# Mutating a minibinder against a Poribacteria STAS/SEC14 domain-containing protein

The target was a STAS/SEC14 domain-containing protein from a Poribacteria bacterium.

Target sequence: MPTTQITTKFTIEQLLSALEQLSPQELMEFEEKFFEMKQQCITSLADEKVLQQQIAYRFPKRKKQRMRALLSKSNAGVITQAEKLELDGLIEEFEQKSLEKAEAMYLLSQRKQKIETIPDEGDGARS

Starting binder: MFDLTIDEIEELFAEAYLYAKEGSREGLLLLIFLELIYDYIEDGDEEDFIEDFENYAEYVENR

Predicted structure:
């Protein structure tokens, strides 16, 4: 069995030494890929718990019922000015939370796609 | 009864986000349509879904 399976940590000095062997073109490609990797690592560590909270968020049922009643009054032409302001605020909050949930689902969808590109031994990740 | 599962709705949420984040009104309407279906499946409020979406869409058109 080859020892290519060994996970090795590099010091910063070891990485810099290896990078000195690259051509100028390869260094340019490394800089682009390193920047992308760094941004992705920072984002992944910071936001997974936030993403899960945003996906789990449910607009409070009481606020949904109030918003429904106010929408009905608005369409019937009997909404007061104070009620209209309340409706606008509820709708804005609802739209913002829905966008946050959708963004979180999108970002996790992107992570799921990256995870699935890891070599698959045909272990039957179905069901 | 809808033919969509929770998993399918979540995938559609991700796709709808791409349109709505650019400020597309059609993207926002699709997003809110999916949110109402998602709540409907979880809460069992099937009969209110259509009315809620139609009222929301009218609000958006007139704001």
């Amino acid at each position: 069995m080859p020892t290519t399976q060994i996970t090795t940590k590099f010091t910063i000095e070891q990485l810099l030494s290896a990078l000195e062997q690259l051509s100028p073109q390869e260094l340019m490609e490394f800089e682009e890929k390193f920047f992308e990797m760094k941004q992705q690592c920072i984002t992944s560590l910071a936001d997974e718990k936030v993403l899960q909270q945003q996906i789990a968020y449910r607009f409070p049922k009481r606020k949904k019922q109030r918003m429904r009643a106010l929408l009905s009054k608005s369409n019937a032409g009997v909404i007061t000015q104070a009620e209209k302001l309340e409706l606008d605020g509820l709708i804005e909050e609802f739209e913002q939370k829905s966008l946050e949930k959708a963004e979180a689902m999108y970002l996790l969808s992107q992570r799921k796609q990256k995870i699935e590109t890891i070599p698959d031994e045909g272990d039957g990740a179905r069901s | 009864m809808f033919d969509l599962t929770i998993d399918e709705i979540e995938e559609l949420f991700a796709e709808a986000y791409l349109y709505a984040k650019e400020g597309s009104r059609e993207g926002l309407l699709l997003l809110i349509f999916l949110e109402l279906i998602y709540d409907y499946i979880e809460d069992g409020d099937e009969e209110d879904f259509i009315e809620d979406f139609e009222n929301y869409a009218e609000y958006v058109e007139n704001r």

Every structure here was predicted, and every verdict on binding came from scoring those modelled interfaces rather than from measurement.

## Variant 1: E10->D and Y17->D

In the binder's first helix, E10 rested against target M105, while Y17 lay on target A102, E103 and Y106 and hydrogen-bonded to E103. Changing both to aspartate reduced predicted binding, so the starting binder remained the parent sequence.

D10 had no steady partner, D17 reached only target A102, and the binder shifted its position. Trading a broad ring for a short acid near target E103 plausibly hurt, although the two mutations were not separated here.

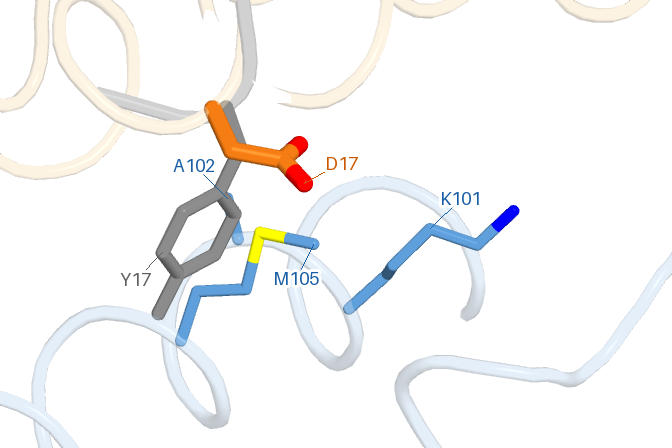
Y17->D, with the old binder overlaid on the new pose, the old side chain gray, the new one orange, and target K101, A102 and M105 blue. Here and below, any dashes link polar atoms that lie close in one sampled model; the text follows the consensus of the predictions, so the two can differ.

## Variant 2: D39->T and V60->I

Binder D39, in helix 2, formed salt bridges with target R58 and K64, and V60, in helix 3, only grazed target E95. The double mutant was inferior by the score and was dropped.

T39 hardly reached either basic residue, while I60 stayed as marginal as the valine. The likeliest cost was the loss of charge pairing, which a neutral threonine cannot supply.

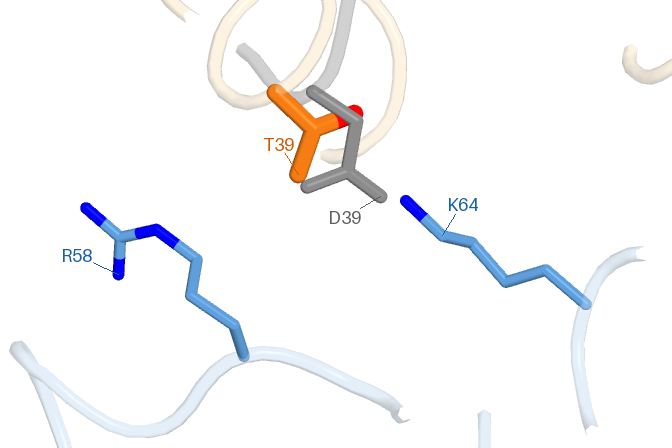
D39->T beside target R58 and K64.

## Variant 3: L28->M

L28, in binder helix 2, leaned on target E95. Methionine improved predicted binding, and this variant became the parent sequence.

M28 kept the contact with target E95 and added L99. Its longer, flexible side chain probably reached nonpolar surface that the branched leucine had left uncovered.

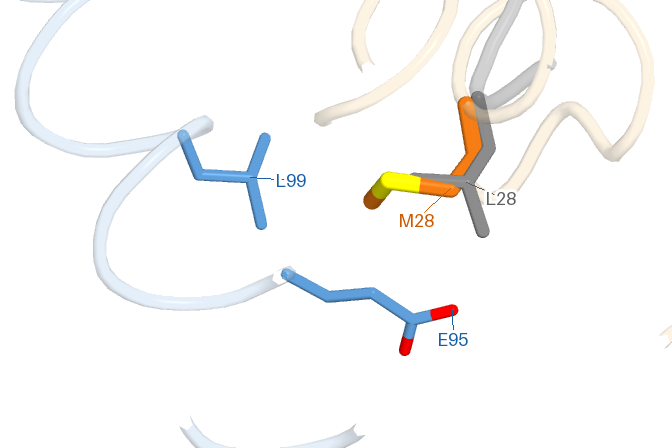
L28->M with target E95 and L99.

## Variant 4: F13->M and E42->L

F13, in binder helix 1, covered target K101, A102 and M105, and E42, in helix 2, lay against target R58. Together the mutations were computed to be favorable, and both were carried forward.

M13 touched only target M105, L42 stayed on R58, and binder A14 gained a contact with M105. A slimmer residue at 13 may have let the helix settle, or leucine may have suited the arginine's aliphatic stem. Neither was tested alone.

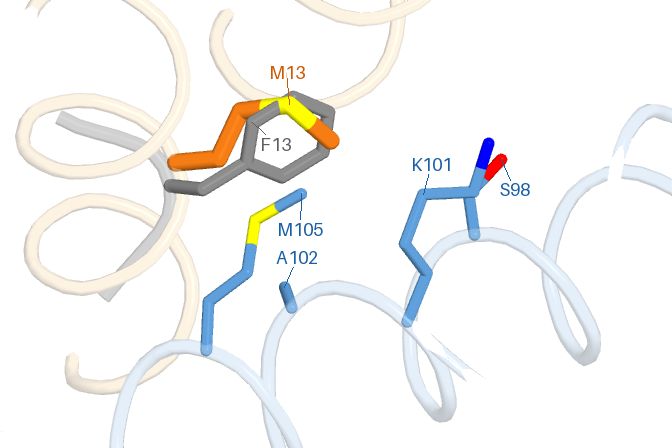
F13->M with target S98, K101, A102 and M105.

## Variant 5: E10->D

Binder E10, which sat against target M105, was now shortened on its own. The mutation was predicted to be harmful and was not kept.

D10 still touched target M105, and binder D43 even gained a salt bridge to target K61. The contacts did not explain the decline.

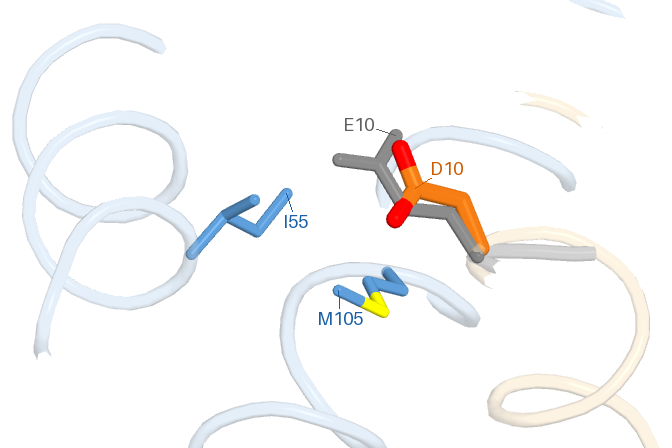
E10->D with target I55 and M105.

## Variant 6: L36->Y

L36, in binder helix 2, just brushed target F94. With tyrosine there, predicted binding was essentially unchanged, and the parent sequence was retained.

Y36 made firmer contact with target F94. Binder Y59 picked up target S74 and K84, and binder V60 reached target I91, but the salt bridge from binder R63 to target E95 disappeared. The gains and the loss may have cancelled.

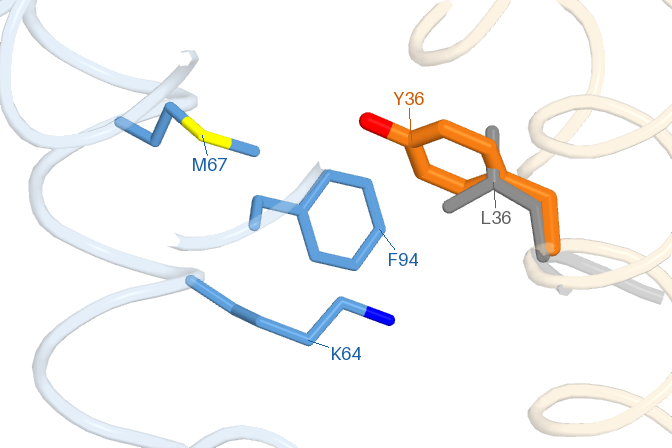
L36->Y with target K64, M67 and F94.

## Variant 7: Y17->F

Binder Y17 spanned target A102, E103 and Y106, with a hydrogen bond to E103. Removing its hydroxyl was predicted to be harmless, but offered no clear gain and was not adopted.

F17 lost the hydrogen bond, kept all three neighbors and added target L99. This suggested that the ring's packing mattered more than its polar tip.

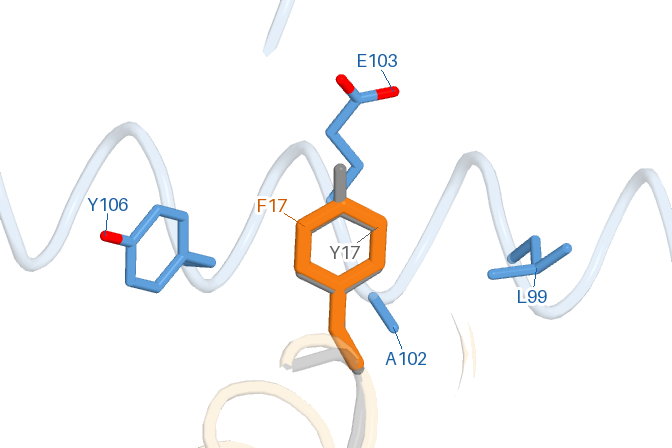
Y17->F with target L99, A102, E103 and Y106.

## Variant 8: A14->F

A14, in binder helix 1, sat against target M105 and Y106. Predicted binding was sharply reduced by phenylalanine, so the alanine stayed.

F14 touched target Y106 but no longer M105. Where a lone methyl group already reaches the target, space is usually tight, and the ring probably could not fit without disturbing the helices.

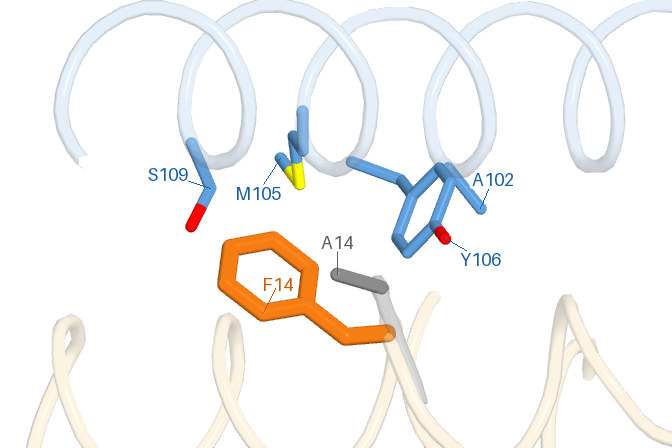
A14->F with target A102, M105, Y106 and S109.

## Variant 9: E10->D, Y17->F and F49->D

Binder E10 touched target M105, Y17 lay on target A102, E103 and Y106, and F49, in helix 3, had no consistent target contact. The combination was far inferior by the score and was discarded.

D10 and F17 made the same contacts as in their single mutants, and D49 only skimmed target R68. Alone, E10->D had cost less and Y17->F had been neutral, which cast suspicion on F49->D without isolating it. The phenylalanine may have supported the binder's own core, where a charge would be poorly tolerated.

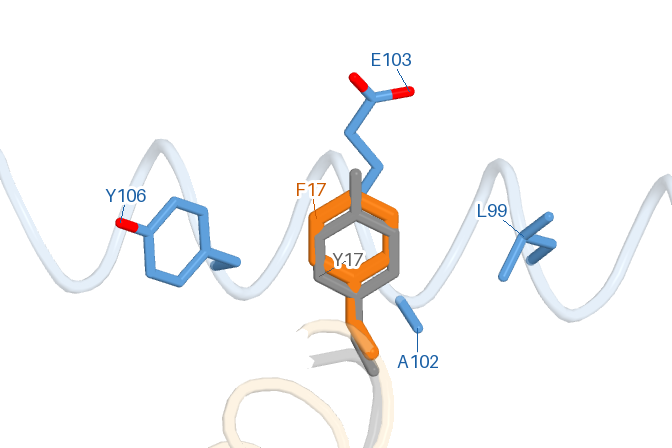
The Y17->F mutation of this variant, with target L99, A102, E103 and Y106.

## Variant 10: L31->Y

L31, in binder helix 2, nestled among target S98, L99 and A102. Tyrosine was computed to be strongly unfavorable and was rejected.

Y31 hydrogen-bonded to the backbone of target S98 and still touched A102, but lost L99. Binder E10 and E35 also stopped packing against target M105 and K101, respectively. The larger ring likely wedged into a site sized for leucine, at a cost that a hydrogen bond could not repay.

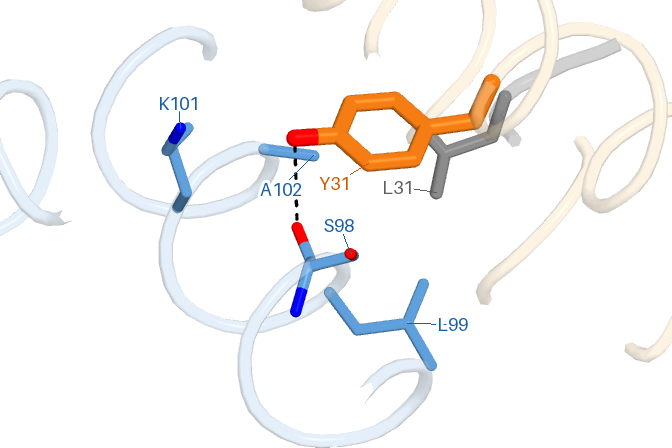
L31->Y with target S98, L99, K101 and A102.

## Variant 11: E10->I, Y17->K and R63->K

Binder E10 contacted target M105, Y17 covered target A102, E103 and Y106, and the terminal R63 paired with target E95. This set was predicted to be very harmful, and the parent sequence stood.

I10 and K17 kept their predecessors' neighbors, but the hydrogen bond to target E103 went, and K63 found no stable partner. New salt bridges from binder K21 and D48 to target E103 and R68 did not compensate. Lysine may have been a poor substitute for a flat ring at 17, though the blame could not be apportioned.

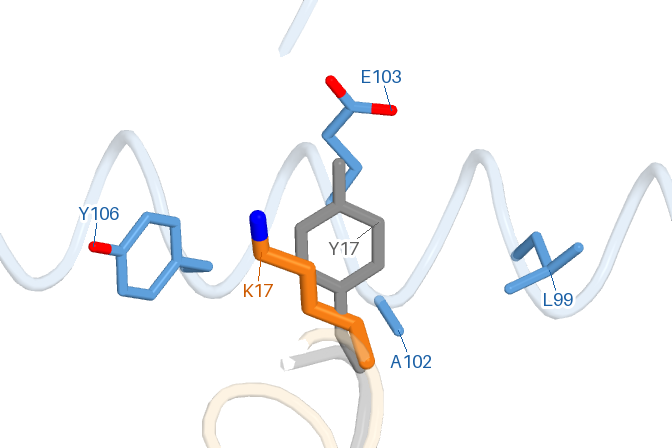
Y17->K with target L99, A102, E103 and Y106.

## Variant 12: A14->L, D39->H and Y56->W

Binder A14 abutted target M105 and Y106, and D39 bridged target R58 and K64. Y56, in helix 3, lay on target I91 and E95, hydrogen-bonding to the latter. Predicted binding was greatly reduced, and none of the mutations was kept.

L14 retained both neighbors. H39 gave up the salt bridges for packing and a backbone hydrogen bond with target F59, while W56 touched target L71 and I91 but lost E95. Crowding at 14 and the missing polar pairs could each have contributed.

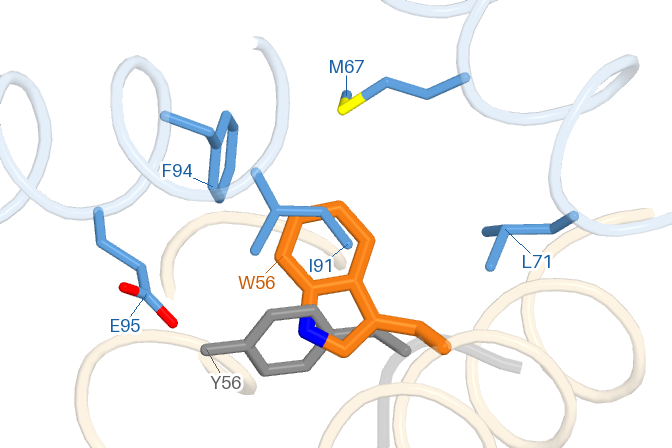
Y56->W with target M67, L71, I91, F94 and E95.

## Variant 13: Y56->K, E58->S and R63->S

In the parent sequence, Y56 engaged target I91 and E95, E58 touched target N75, and R63 formed a salt bridge with target E95. The triple mutant was computed to be highly unfavorable and was set aside.

K56 lay against target M67, L71 and F94 instead, and neither serine held a lasting contact. Removing an aromatic anchor along with both polar links to target E95 probably loosened this end of the binder.

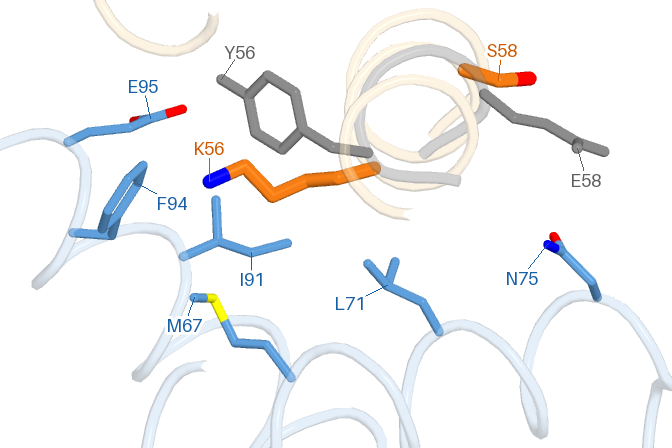
Y56->K and E58->S with target M67, L71, N75, I91, F94 and E95.

## Variant 14: E10->D, L36->Y and Y38->R

Binder E10 and, from helix 2, Y38 both rested on target M105, while L36 scarcely reached target F94. The variant was superior by the score, and all three mutations entered the parent sequence.

D10 and R38 stayed on target M105, and Y36 settled against F94. Binder E35 gained a hydrogen bond to target S98, binder Y59 and V60 reached target S74 and I91, and binder R63 switched from target E95 to D88.

Individually, E10->D had been harmful and L36->Y neutral in the predictions, so the gain presumably involved Y38->R or the combination. The contacts gave no simple explanation, since R38 sat near the like-charged target K101.

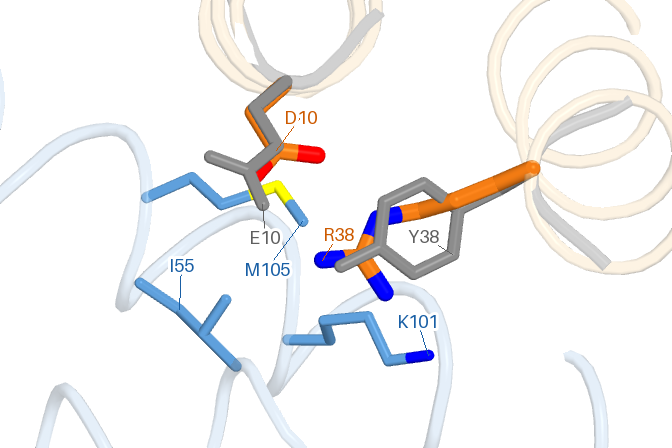
Y38->R and E10->D with target I55, K101 and M105.

## Variant 15: Y17->F, E46->N and I50->L

Binder Y17 now covered target L99, A102, E103 and Y106, still hydrogen-bonded to E103. Neither E46, in a binder loop, nor I50, in helix 3, had a regular target partner. The mutations left predicted binding about the same and were not carried forward.

F17 preserved the ring's packing, N46 grazed target R68, and L50 remained off the interface. Once again the hydroxyl at 17 appeared dispensable.

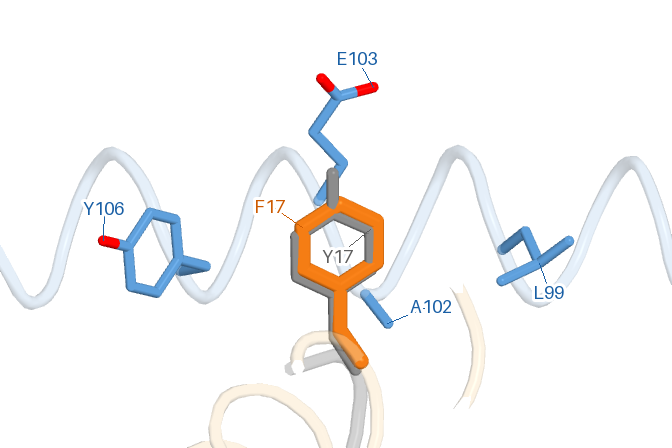
Y17->F alongside target L99, A102, E103 and Y106.

## Variant 16: D39->W and R63->H

Both binder residues formed salt bridges, D39 with target R58 and K64, and R63 with target D88. Replacing them was computed to be unfavorable, so both stayed.

W39 lay against target F59 and K64, and H63 hydrogen-bonded to target K84. Binder Y56 and V60 lost target I91, and binder E35 lost its hydrogen bond to target S98. As with threonine and histidine at 39, the missing negative charge was a likely cause.

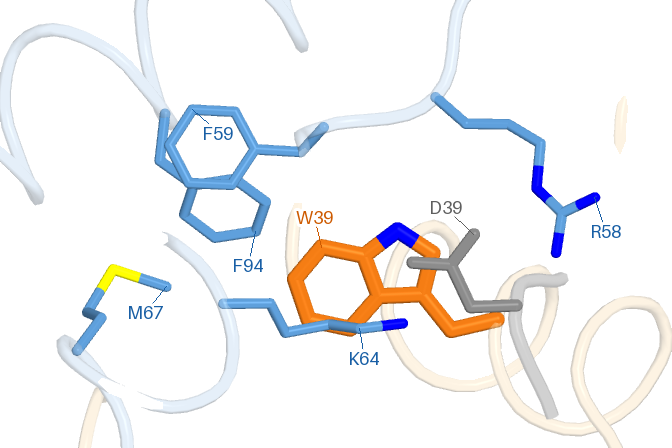
D39->W with target R58, F59, K64, M67 and F94.

## Variant 17: E22->A

E22, in binder helix 1, made no persistent contact with the target. Alanine was predicted to be harmless but no real help, and the parent sequence was kept.

A22 likewise had no partner, which probably explained the indifference. Binder L31 lost its contact with target S98 at no evident cost.

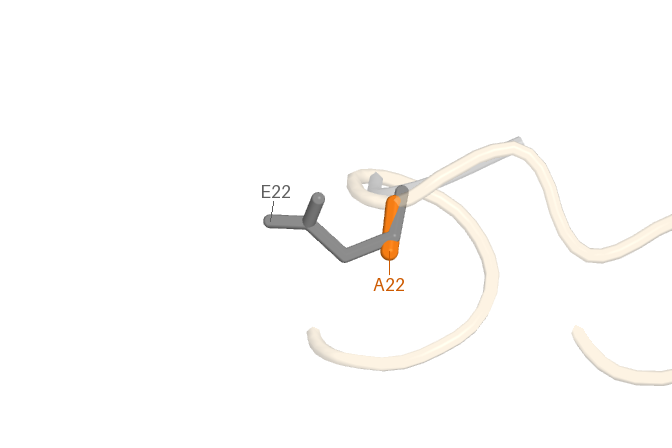
E22->A, with no target residue near enough to draw.

## Variant 18: R63->L

At the binder's C-terminus, R63 paired with target D88. Predicted binding was practically unchanged with leucine, and the mutation was not taken up.

L63 only brushed target K84. Binder Y59 gained a hydrogen bond to that lysine, while binder Y56 lost target I91. A salt bridge from a presumably mobile chain end seemed to be worth little.

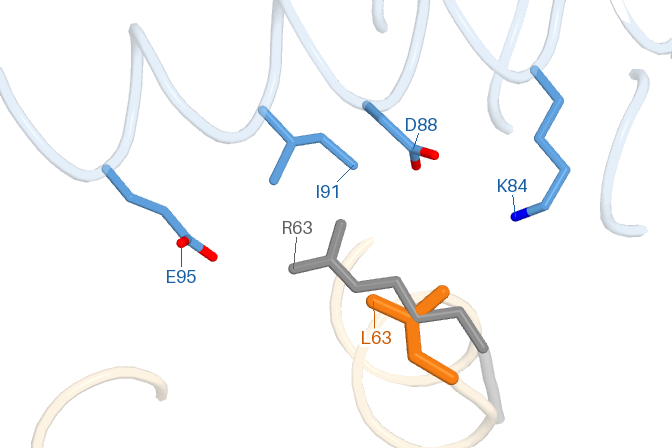
R63->L with target K84, D88, I91 and E95.

## The resulting design

Variant 14 was the best overall, far superior to the start by the score and with a confidently predicted interface. It carried E10->D, F13->M, L28->M, L36->Y, Y38->R and E42->L.

Final binder: MFDLTIDEIDELMAEAYLYAKEGSREGMLLLIFLEYIRDYILDGDEEDFIEDFENYAEYVENR

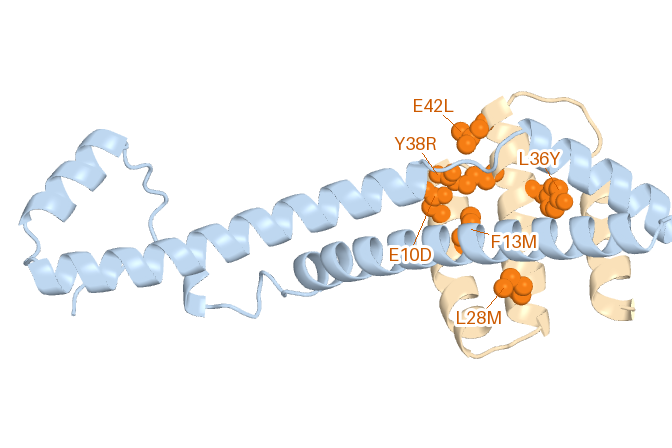
The whole final complex, with the target pale blue, the binder pale orange, and side chains that differ from the start as orange spheres.

## What the predictions favored

Along the target helix from F94 to Y106, the predictions favored closely fitted nonpolar side chains on the binder: a small alanine at 14, tyrosine or phenylalanine at 17, methionine at 28 and leucine at 31. L28->M was the only mutation predicted to help on its own. Binder M13 with L42, and D10 with Y36 and R38, were favored as groups.

The favored designs also kept an acid at binder 39, facing target R58 and K64, and tyrosine at 56, against target I91 and E95. Every variant that replaced either was inferior by the score, although each included other mutations. Binder E35, D43 and D52 paired with target K101, R58 and R68, and binder Y59 covered the patch around target L71, L87 and I91, but these positions were never varied.

The predictions argued against added bulk at binder 14 or 31 and, less certainly, against charged residues at 17, 49 or 56 and loss of the acid at 39. Binder positions 22, 46, 50 and 63 each tolerated a substitution. New hydrogen bonds or salt bridges did not rescue variants that disturbed the central packing.